Changing a minibinder against a Treponema TPR domain protein

The target is a TPR domain protein from Treponema, possibly a single domain of it: MQEIKEGFIKTSELPVKTLTAEQKAKLNLRGNELYNKKDIAAAERIFITTGYSDGLVRIGDYYANRNEHLKALKFYHLAHNTNKEGILLDKLAEIIRMLI

The starting binder is: MTIEEFLQLLRAKAYKSMKETGNKDKEKYEKLFAKAQKLAEQAKAAEGSPEQKEIYKKLAKQMSKLMDYIQ

Structure prediction before any mutation:
Amino acid sequence: MQEIKEGFIKTSELPVKTLTAEQKAKLNLRGNELYNKKDIAAAERIFITTGYSDGLVRIGDYYANRNEHLKALKFYHLAHNTNKEGILLDKLAEIIRMLI
Amino acid sequence: MTIEEFLQLLRAKAYKSMKETGNKDKEKYEKLFAKAQKLAEQAKAAEGSPEQKEIYKKLAKQMSKLMDYIQ
């Protein structure tokens, strides 16, 4: 039998699938706190890990309001927000087309 | 600034960031970068066609992935 086994203790980059709903809820609460404190980078790492769509949209909006459109696109995509992603893609496609 | 010139600017920024952070994922980056160059070529080749807009959207998505390598 394999009680202590190998390979089970790994990096903090474990797949999201290993998180329970309770663990995600606690992380998302922490992510919201970090976002409210303006620690955007920490908040976004949490929301990426948990897949929290509303949090990811909020991060996308943060970058869009700063005109960091390519970063915003990433977060709208991760959030599965096809409406905001599509609107931003239309804008980006036109910007790219007009590069001189 | 052309699309290719813009892509080269992104590449230079990505290499600076990888050097500063010790990120050694150059091979993965170059594969993503090559895809962006191919999409840019395809978009130019599709000038005047309705498909060009969809190719630009794919390019925007690819550029977003390249941004992961820039601080």

Every structure here is a computer model, and every effect on binding is a prediction drawn from those models rather than a measurement.

Q: What does M1I, at the binder's N-terminus, do?

A: It brings a large predicted loss, and the mutant cannot be placed reliably on the target. Met1 only grazes the target's Leu99 and Ile100, so its contacts do not explain a drop of this size. The starting design remains the running best.

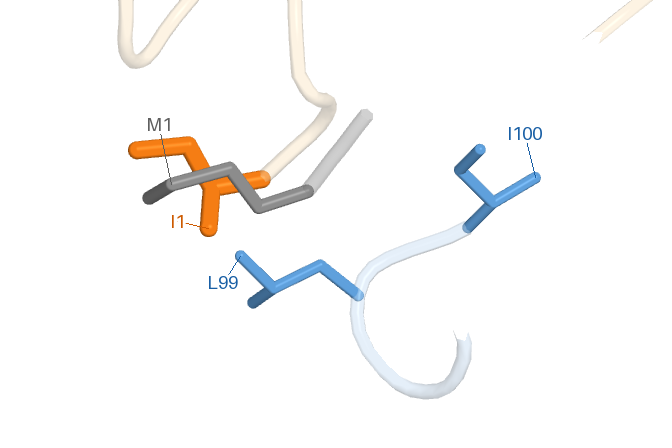
M1I beside the target's Leu99 and Ile100, with the old side chain in gray, the new one in orange and target residues in blue. Throughout, dashed lines are the polar contacts of just the one model drawn; some don't hold up in repeat predictions, and the text doesn't count them.

Q: What about A60F and M63V, both in the binder's third helix?

A: This mutant is predicted to bind far more weakly, with no trustworthy pose. Ala60 sits against the target's Leu92, and Met63 reaches its Leu70 and Ile96. A phenyl ring may be too big for the first spot, and valine too short for the second, but the two effects cannot be separated.

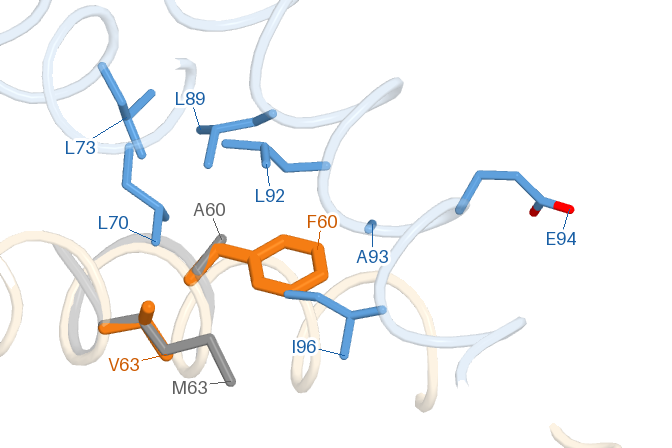
A60F and M63V laid onto the earlier pose, near the target's Leu70, Leu92 and Ile96.

Q: How does D68K, near the end of that helix, fare?

A: The predicted loss is large, and the binding pose is uncertain. Asp68 forms a salt bridge with the target's Lys74. Lysine reverses the charge, probably turning that attraction into repulsion.

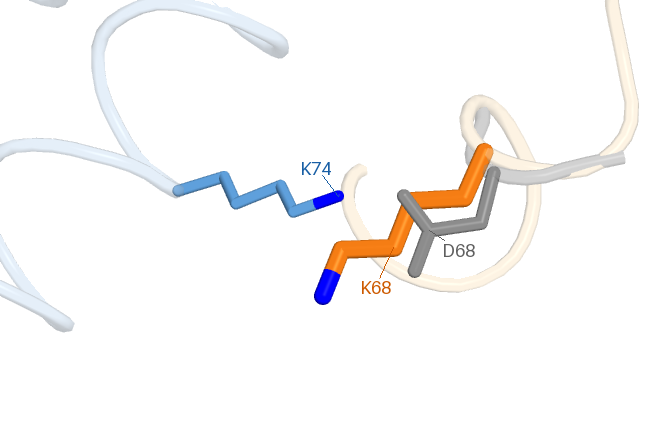
D68K laid onto the earlier pose, beside the target's Lys74.

Q: What happens with I3Y, K57M and K61H together?

A: They give a predicted loss, again without a dependable pose. Ile3, in the first helix, rests on the target's Ile96 and Leu99. Lys57 and Lys61 both lie against its Leu89, and Lys57 also pairs with its Asp90. Methionine cannot form that salt bridge, which is one possible cause among several.

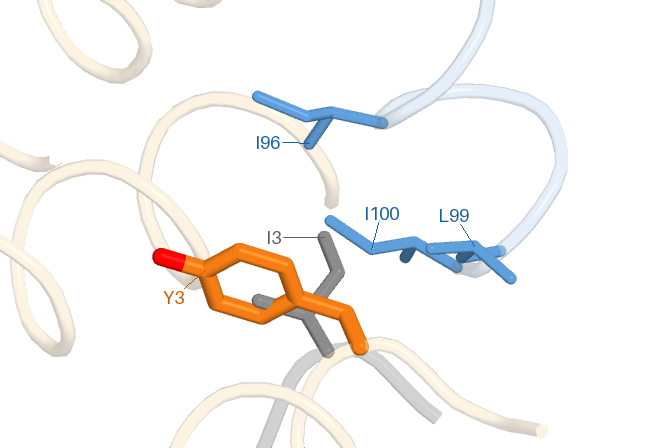
I3Y near the target's Ile96, Leu99 and Ile100.

Q: What does K61R, in the third helix, do by itself?

A: The mutant is predicted to bind far more tightly. Lys61 simply lies against the target's Leu89, while Arg61 keeps that contact and adds a salt bridge to its Glu85. Arginine's longer reach and broad charged tip probably let it serve both neighbors at once. This mutant becomes the running best.

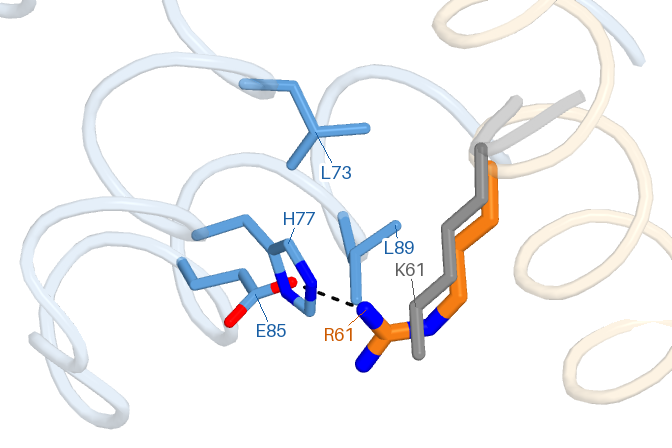
K61R with the target's Glu85 and Leu89.

Q: What comes of Y56R, K57L and R61K?

A: A large predicted loss follows, and the model finds no convincing placement. Tyr56 covers the target's Ala93, Ile96 and Arg97, so an arginine here could put two positive charges together. Leu57 cannot pair with the target's Asp90, and R61K undoes the change that reached Glu85. Any of these could contribute.

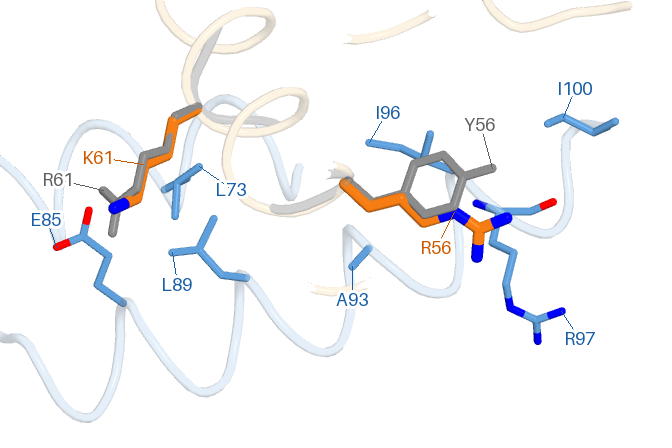
R61K and Y56R laid onto the earlier pose, near the target's Glu85, Leu89, Ile96 and Arg97.

Q: How about E4I, R11K and K13Y, all in the first helix?

A: Binding is predicted to be much weaker. None of these positions holds a steady contact with the target, before or after. The binder's Arg61 does lose its contact with the target's Leu89, which hints at an indirect effect, but the cause is unclear.

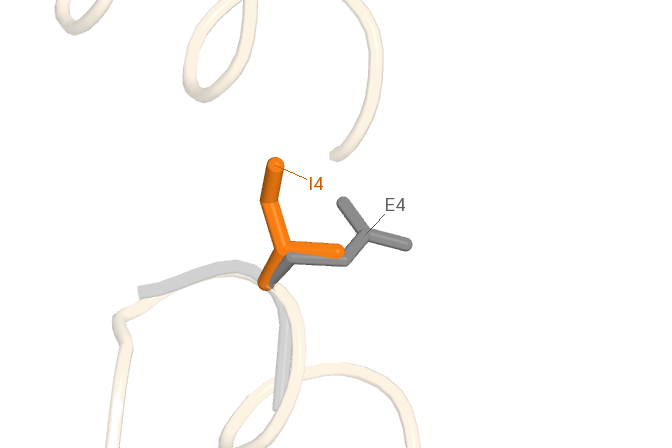
E4I, with no target residue close enough to be drawn.

Q: What do M1F and I3Y do as a pair?

A: The result is a predicted loss. Phe1 gives up methionine's faint contact with the target's Leu99. In the running best, Ile3 touches the target's Ile96 and Ile100, whereas Tyr3 lies against Leu99 and Ile100. The binder's Lys44 also meets Ile100, but the rearranged contacts apparently do not make up for what is lost.

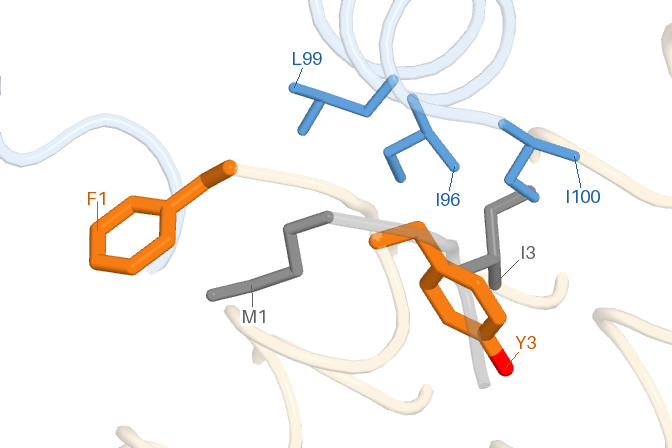
I3Y and M1F near the target's Ile96, Leu99 and Ile100.

Q: What is the effect of I3V, K57F and R61L?

A: They are predicted to weaken binding greatly, and the pose is unreliable. Valine shortens the side chain facing the target's Ile96 and Ile100. Phe57 and Leu61 might seem suited to its Leu89, but they remove the charges that pair with Asp90 and Glu85. This stretch probably needs charge as well as hydrophobic contact.

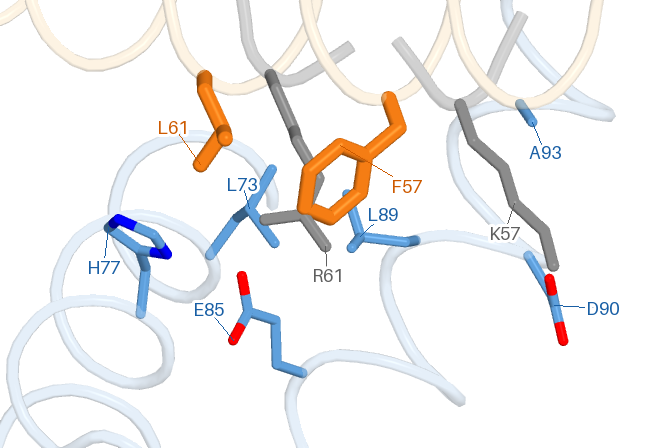
K57F and R61L near the target's Glu85, Leu89 and Asp90.

Q: How do M67L and D68E fare at the end of the third helix?

A: The pair brings a large predicted loss. Leu67 keeps methionine's contact with the target's Leu70 and adds Lys71. Glu68 still touches the target's Lys74 but no longer forms the salt bridge. The longer acid may position its charge poorly, although leucine could share the blame.

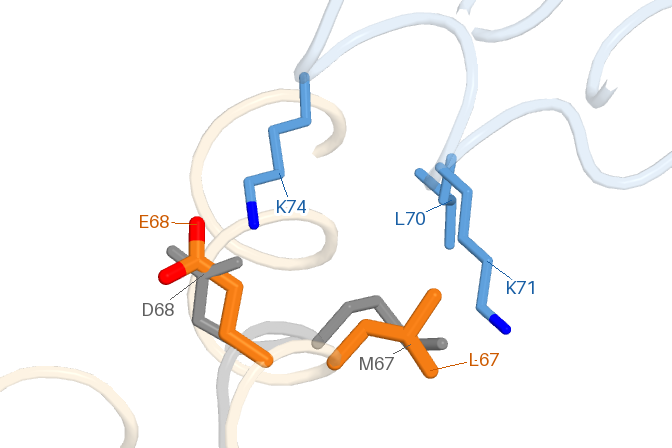
M67L and D68E with the target's Leu70, Lys71 and Lys74.

Q: What happens with L9Q, K53D and M67N?

A: Together they yield a predicted gain. Lys53, in the third helix, pairs with the target's Asp90. Asp53 pairs with its Arg97 instead, despite lying near the like charge of Asp90. Asn67 keeps the contact with the target's Leu70, and position 9 has no steady contact either way. The new salt bridge may help, but no change is tested alone. All three are carried into the running best.

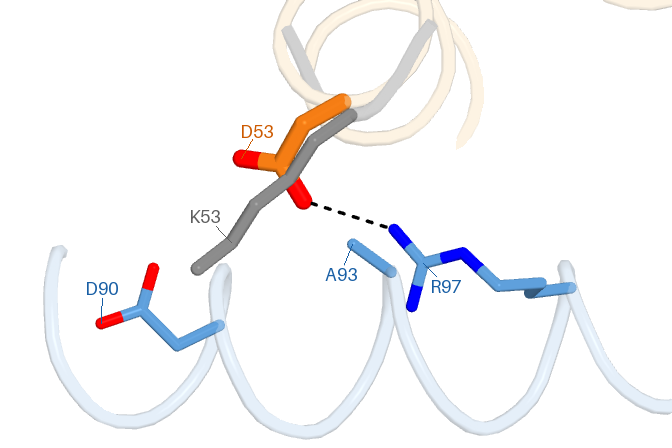
K53D with the target's Asp90, Ala93 and Arg97.

Q: What about K57I and D68I?

A: This mutant is predicted to bind much more weakly. Ile57 only brushes the target's Asp90 and Ala93, losing lysine's salt bridge and its contact with Leu89. In the running best, Asp68 pairs with the target's Lys74, touches Phe8 and hydrogen-bonds to the backbone of Ile9, and Ile68 keeps none of this.

The binder also shifts, gaining some hydrophobic contacts while its Met63 and Ser64 lose their contact and hydrogen bond, respectively, with the target's Leu70. The charged residues may help hold the helix in register.

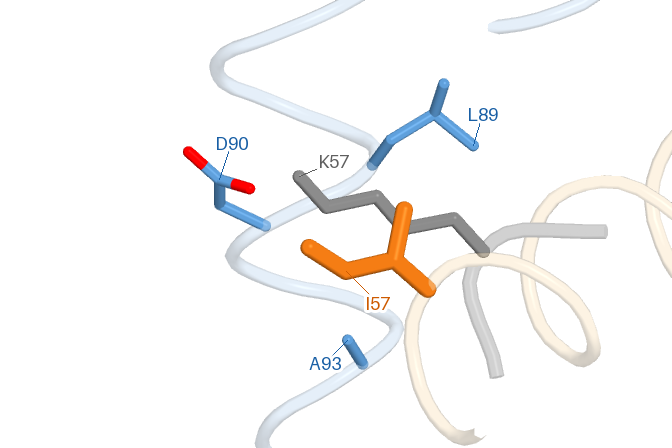
K57I with the target's Leu89, Asp90 and Ala93.

Q: What does I3Y do alone?

A: It gives a predicted loss. As before, Tyr3 trades the target's Ile96 for Leu99 while keeping Ile100, and the binder's Lys44 reaches Ile100. Farther away, the binder's Lys57 loses its close fit against the target's Leu89 and Asp90. The bulky ring may nudge the binder out of its preferred seat.

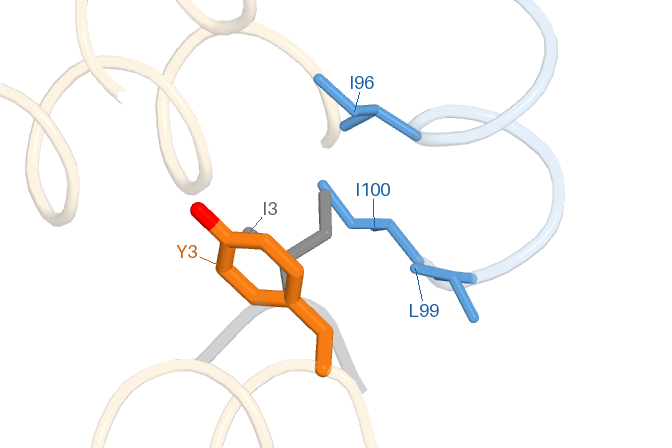
I3Y with the target's Ile96, Leu99 and Ile100.

Q: And K35L, in the second helix?

A: Predicted binding is essentially unchanged. Neither lysine nor leucine makes steady contact with the target here, which fits the neutral result. The running best keeps Lys35.

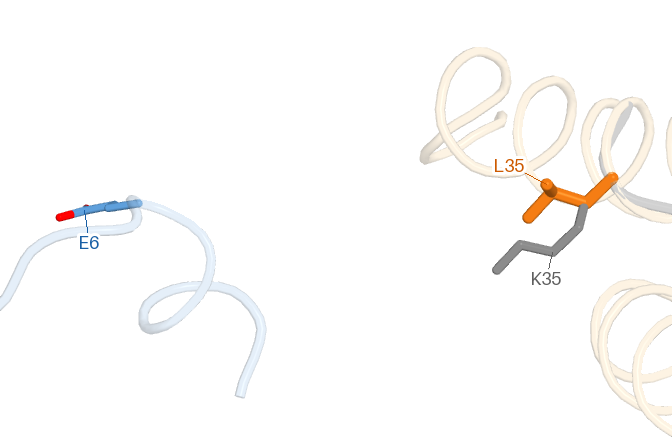
K35L with the target's Glu6.

Q: What comes of F6V, D53Y and M63I?

A: The predicted loss is large. Val6 scarcely reaches the target's Leu99, on which Phe6 rests. Ile63 keeps the target's Leu70 but loses Ile96. Tyr53 hydrogen-bonds to the target's Asp90 and touches Ala93, giving up the salt bridge with Arg97. Thinner hydrophobic coverage and the missing charge pair could both outweigh tyrosine's new contacts.

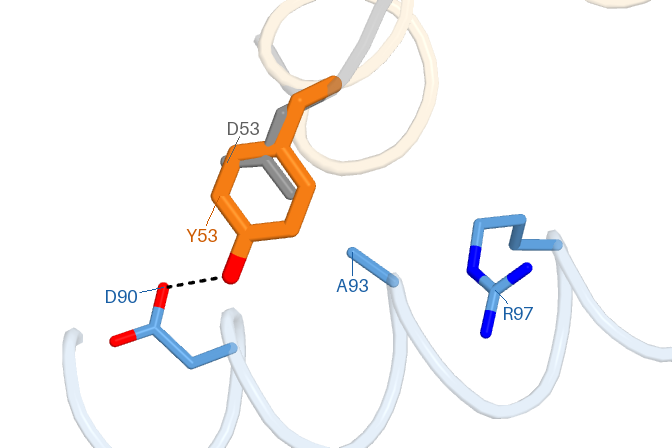
D53Y with the target's Asp90, Ala93 and Arg97.

Q: How do Y56L and N67Q fare?

A: The mutant is predicted to bind more tightly. Leu56 touches the same target residues as tyrosine: Ala93, Ile96 and Arg97. Gln67 keeps the target's Leu70 and extends to Lys71. Elsewhere, the binder's Ile3 leaves Ile96 for Leu99, forming a backbone-to-backbone hydrogen bond with it, and the binder's Lys44 meets Ile100.

A smaller residue at 56 may let the binder settle closer, though the credit cannot be divided. Both changes join the running best.

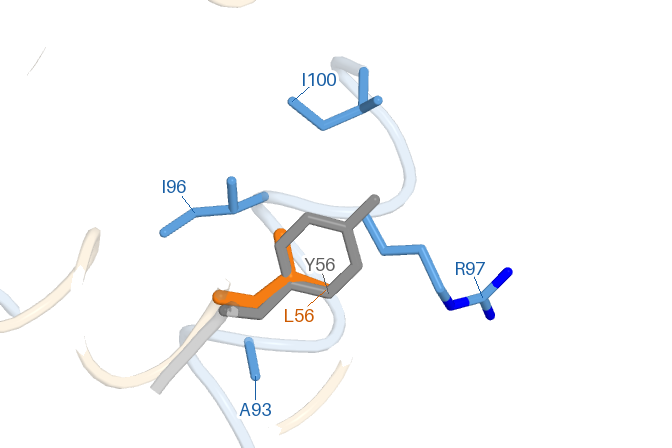
Y56L with the target's Ala93, Ile96 and Arg97.

Q: What does S64D, in the third helix, do?

A: It produces a predicted loss. Ser64 touches the target's Leu70 and hydrogen-bonds to its backbone. Asp64 loses both interactions and lies against Leu73 and Lys74, without forming a salt bridge. The binder's Asp68 also fits less closely against Lys74. The site seems to suit serine's small hydroxyl.

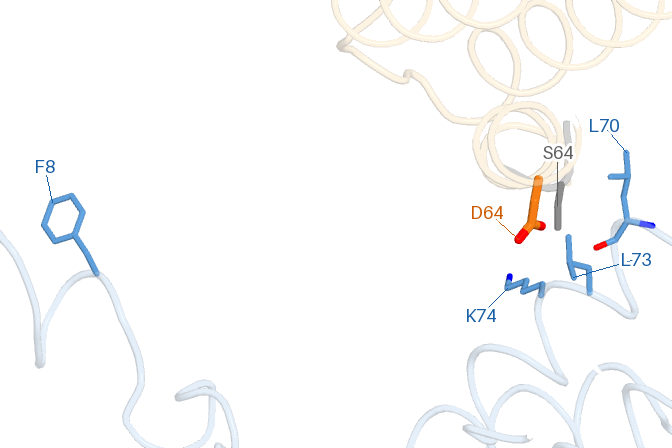
S64D with the target's Leu70, Leu73 and Lys74.

Q: What about S64N?

A: Weaker binding is predicted here too. Asn64 likewise leaves the target's Leu70 for Leu73 and Lys74, and the binder's Lys57, Gln67 and Asp68 lose close contacts with the target's Leu89, Lys71 and Lys74, respectively. Since a neutral residue of similar size fares like aspartate, bulk and the lost hydrogen bond are likelier causes than charge.

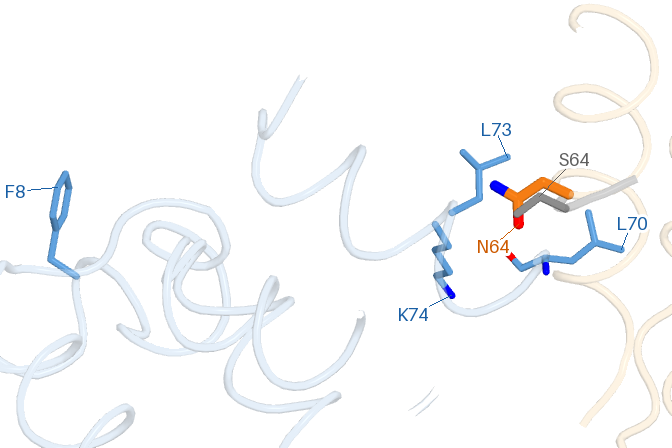
S64N with the target's Leu70, Leu73 and Lys74.

The best design overall carries L9Q, K53D, Y56L, K61R and M67Q relative to the start. It has a confidently modelled interface and is predicted to bind far more tightly than the starting binder.

Its sequence is: MTIEEFLQQLRAKAYKSMKETGNKDKEKYEKLFAKAQKLAEQAKAAEGSPEQDEILKKLARQMSKLQDYIQ

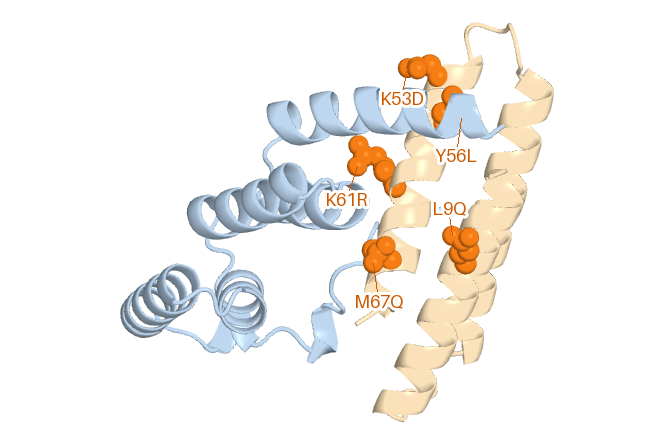
The final complex, with the target in pale blue, the binder in pale orange and the side chains that differ from the start as orange spheres.

The predictions favor a binder whose third helix lays hydrophobic side chains along the target and secures them with well-placed charges. Leu56, Leu59, Ala60 and Met63 cover the target's Leu70, Leu92, Ala93 and Ile96. From the first helix, Ile3 meets the target's Leu99 and Ile100 and Phe6 meets Leu70, while Lys44 in the second helix also touches Ile100.

The favored charges are arginine at binder position 61 for the target's Glu85, lysine at 57 for Asp90, and aspartate at 68 for Lys74. Arg61 has the clearest support as a gain, and both it and Lys57 also lay their carbon chains against the target's Leu89. Binder position 64 favors a small hydrogen-bonding serine, and glutamine fits at 67. Asp53 is less certain, because it arrives with other changes and, in the final model, stays near the target's Asp90 without the salt bridge to Arg97.

The single changes argue against a positive charge at binder position 68, aspartate or asparagine at 64, tyrosine at 3 and, for unclear reasons, isoleucine at 1. More tentatively, the combined changes argue against bulk at 60, shorter branched residues at 6 and 63, and trading the charges at 57, 61 or 68 for hydrophobic side chains.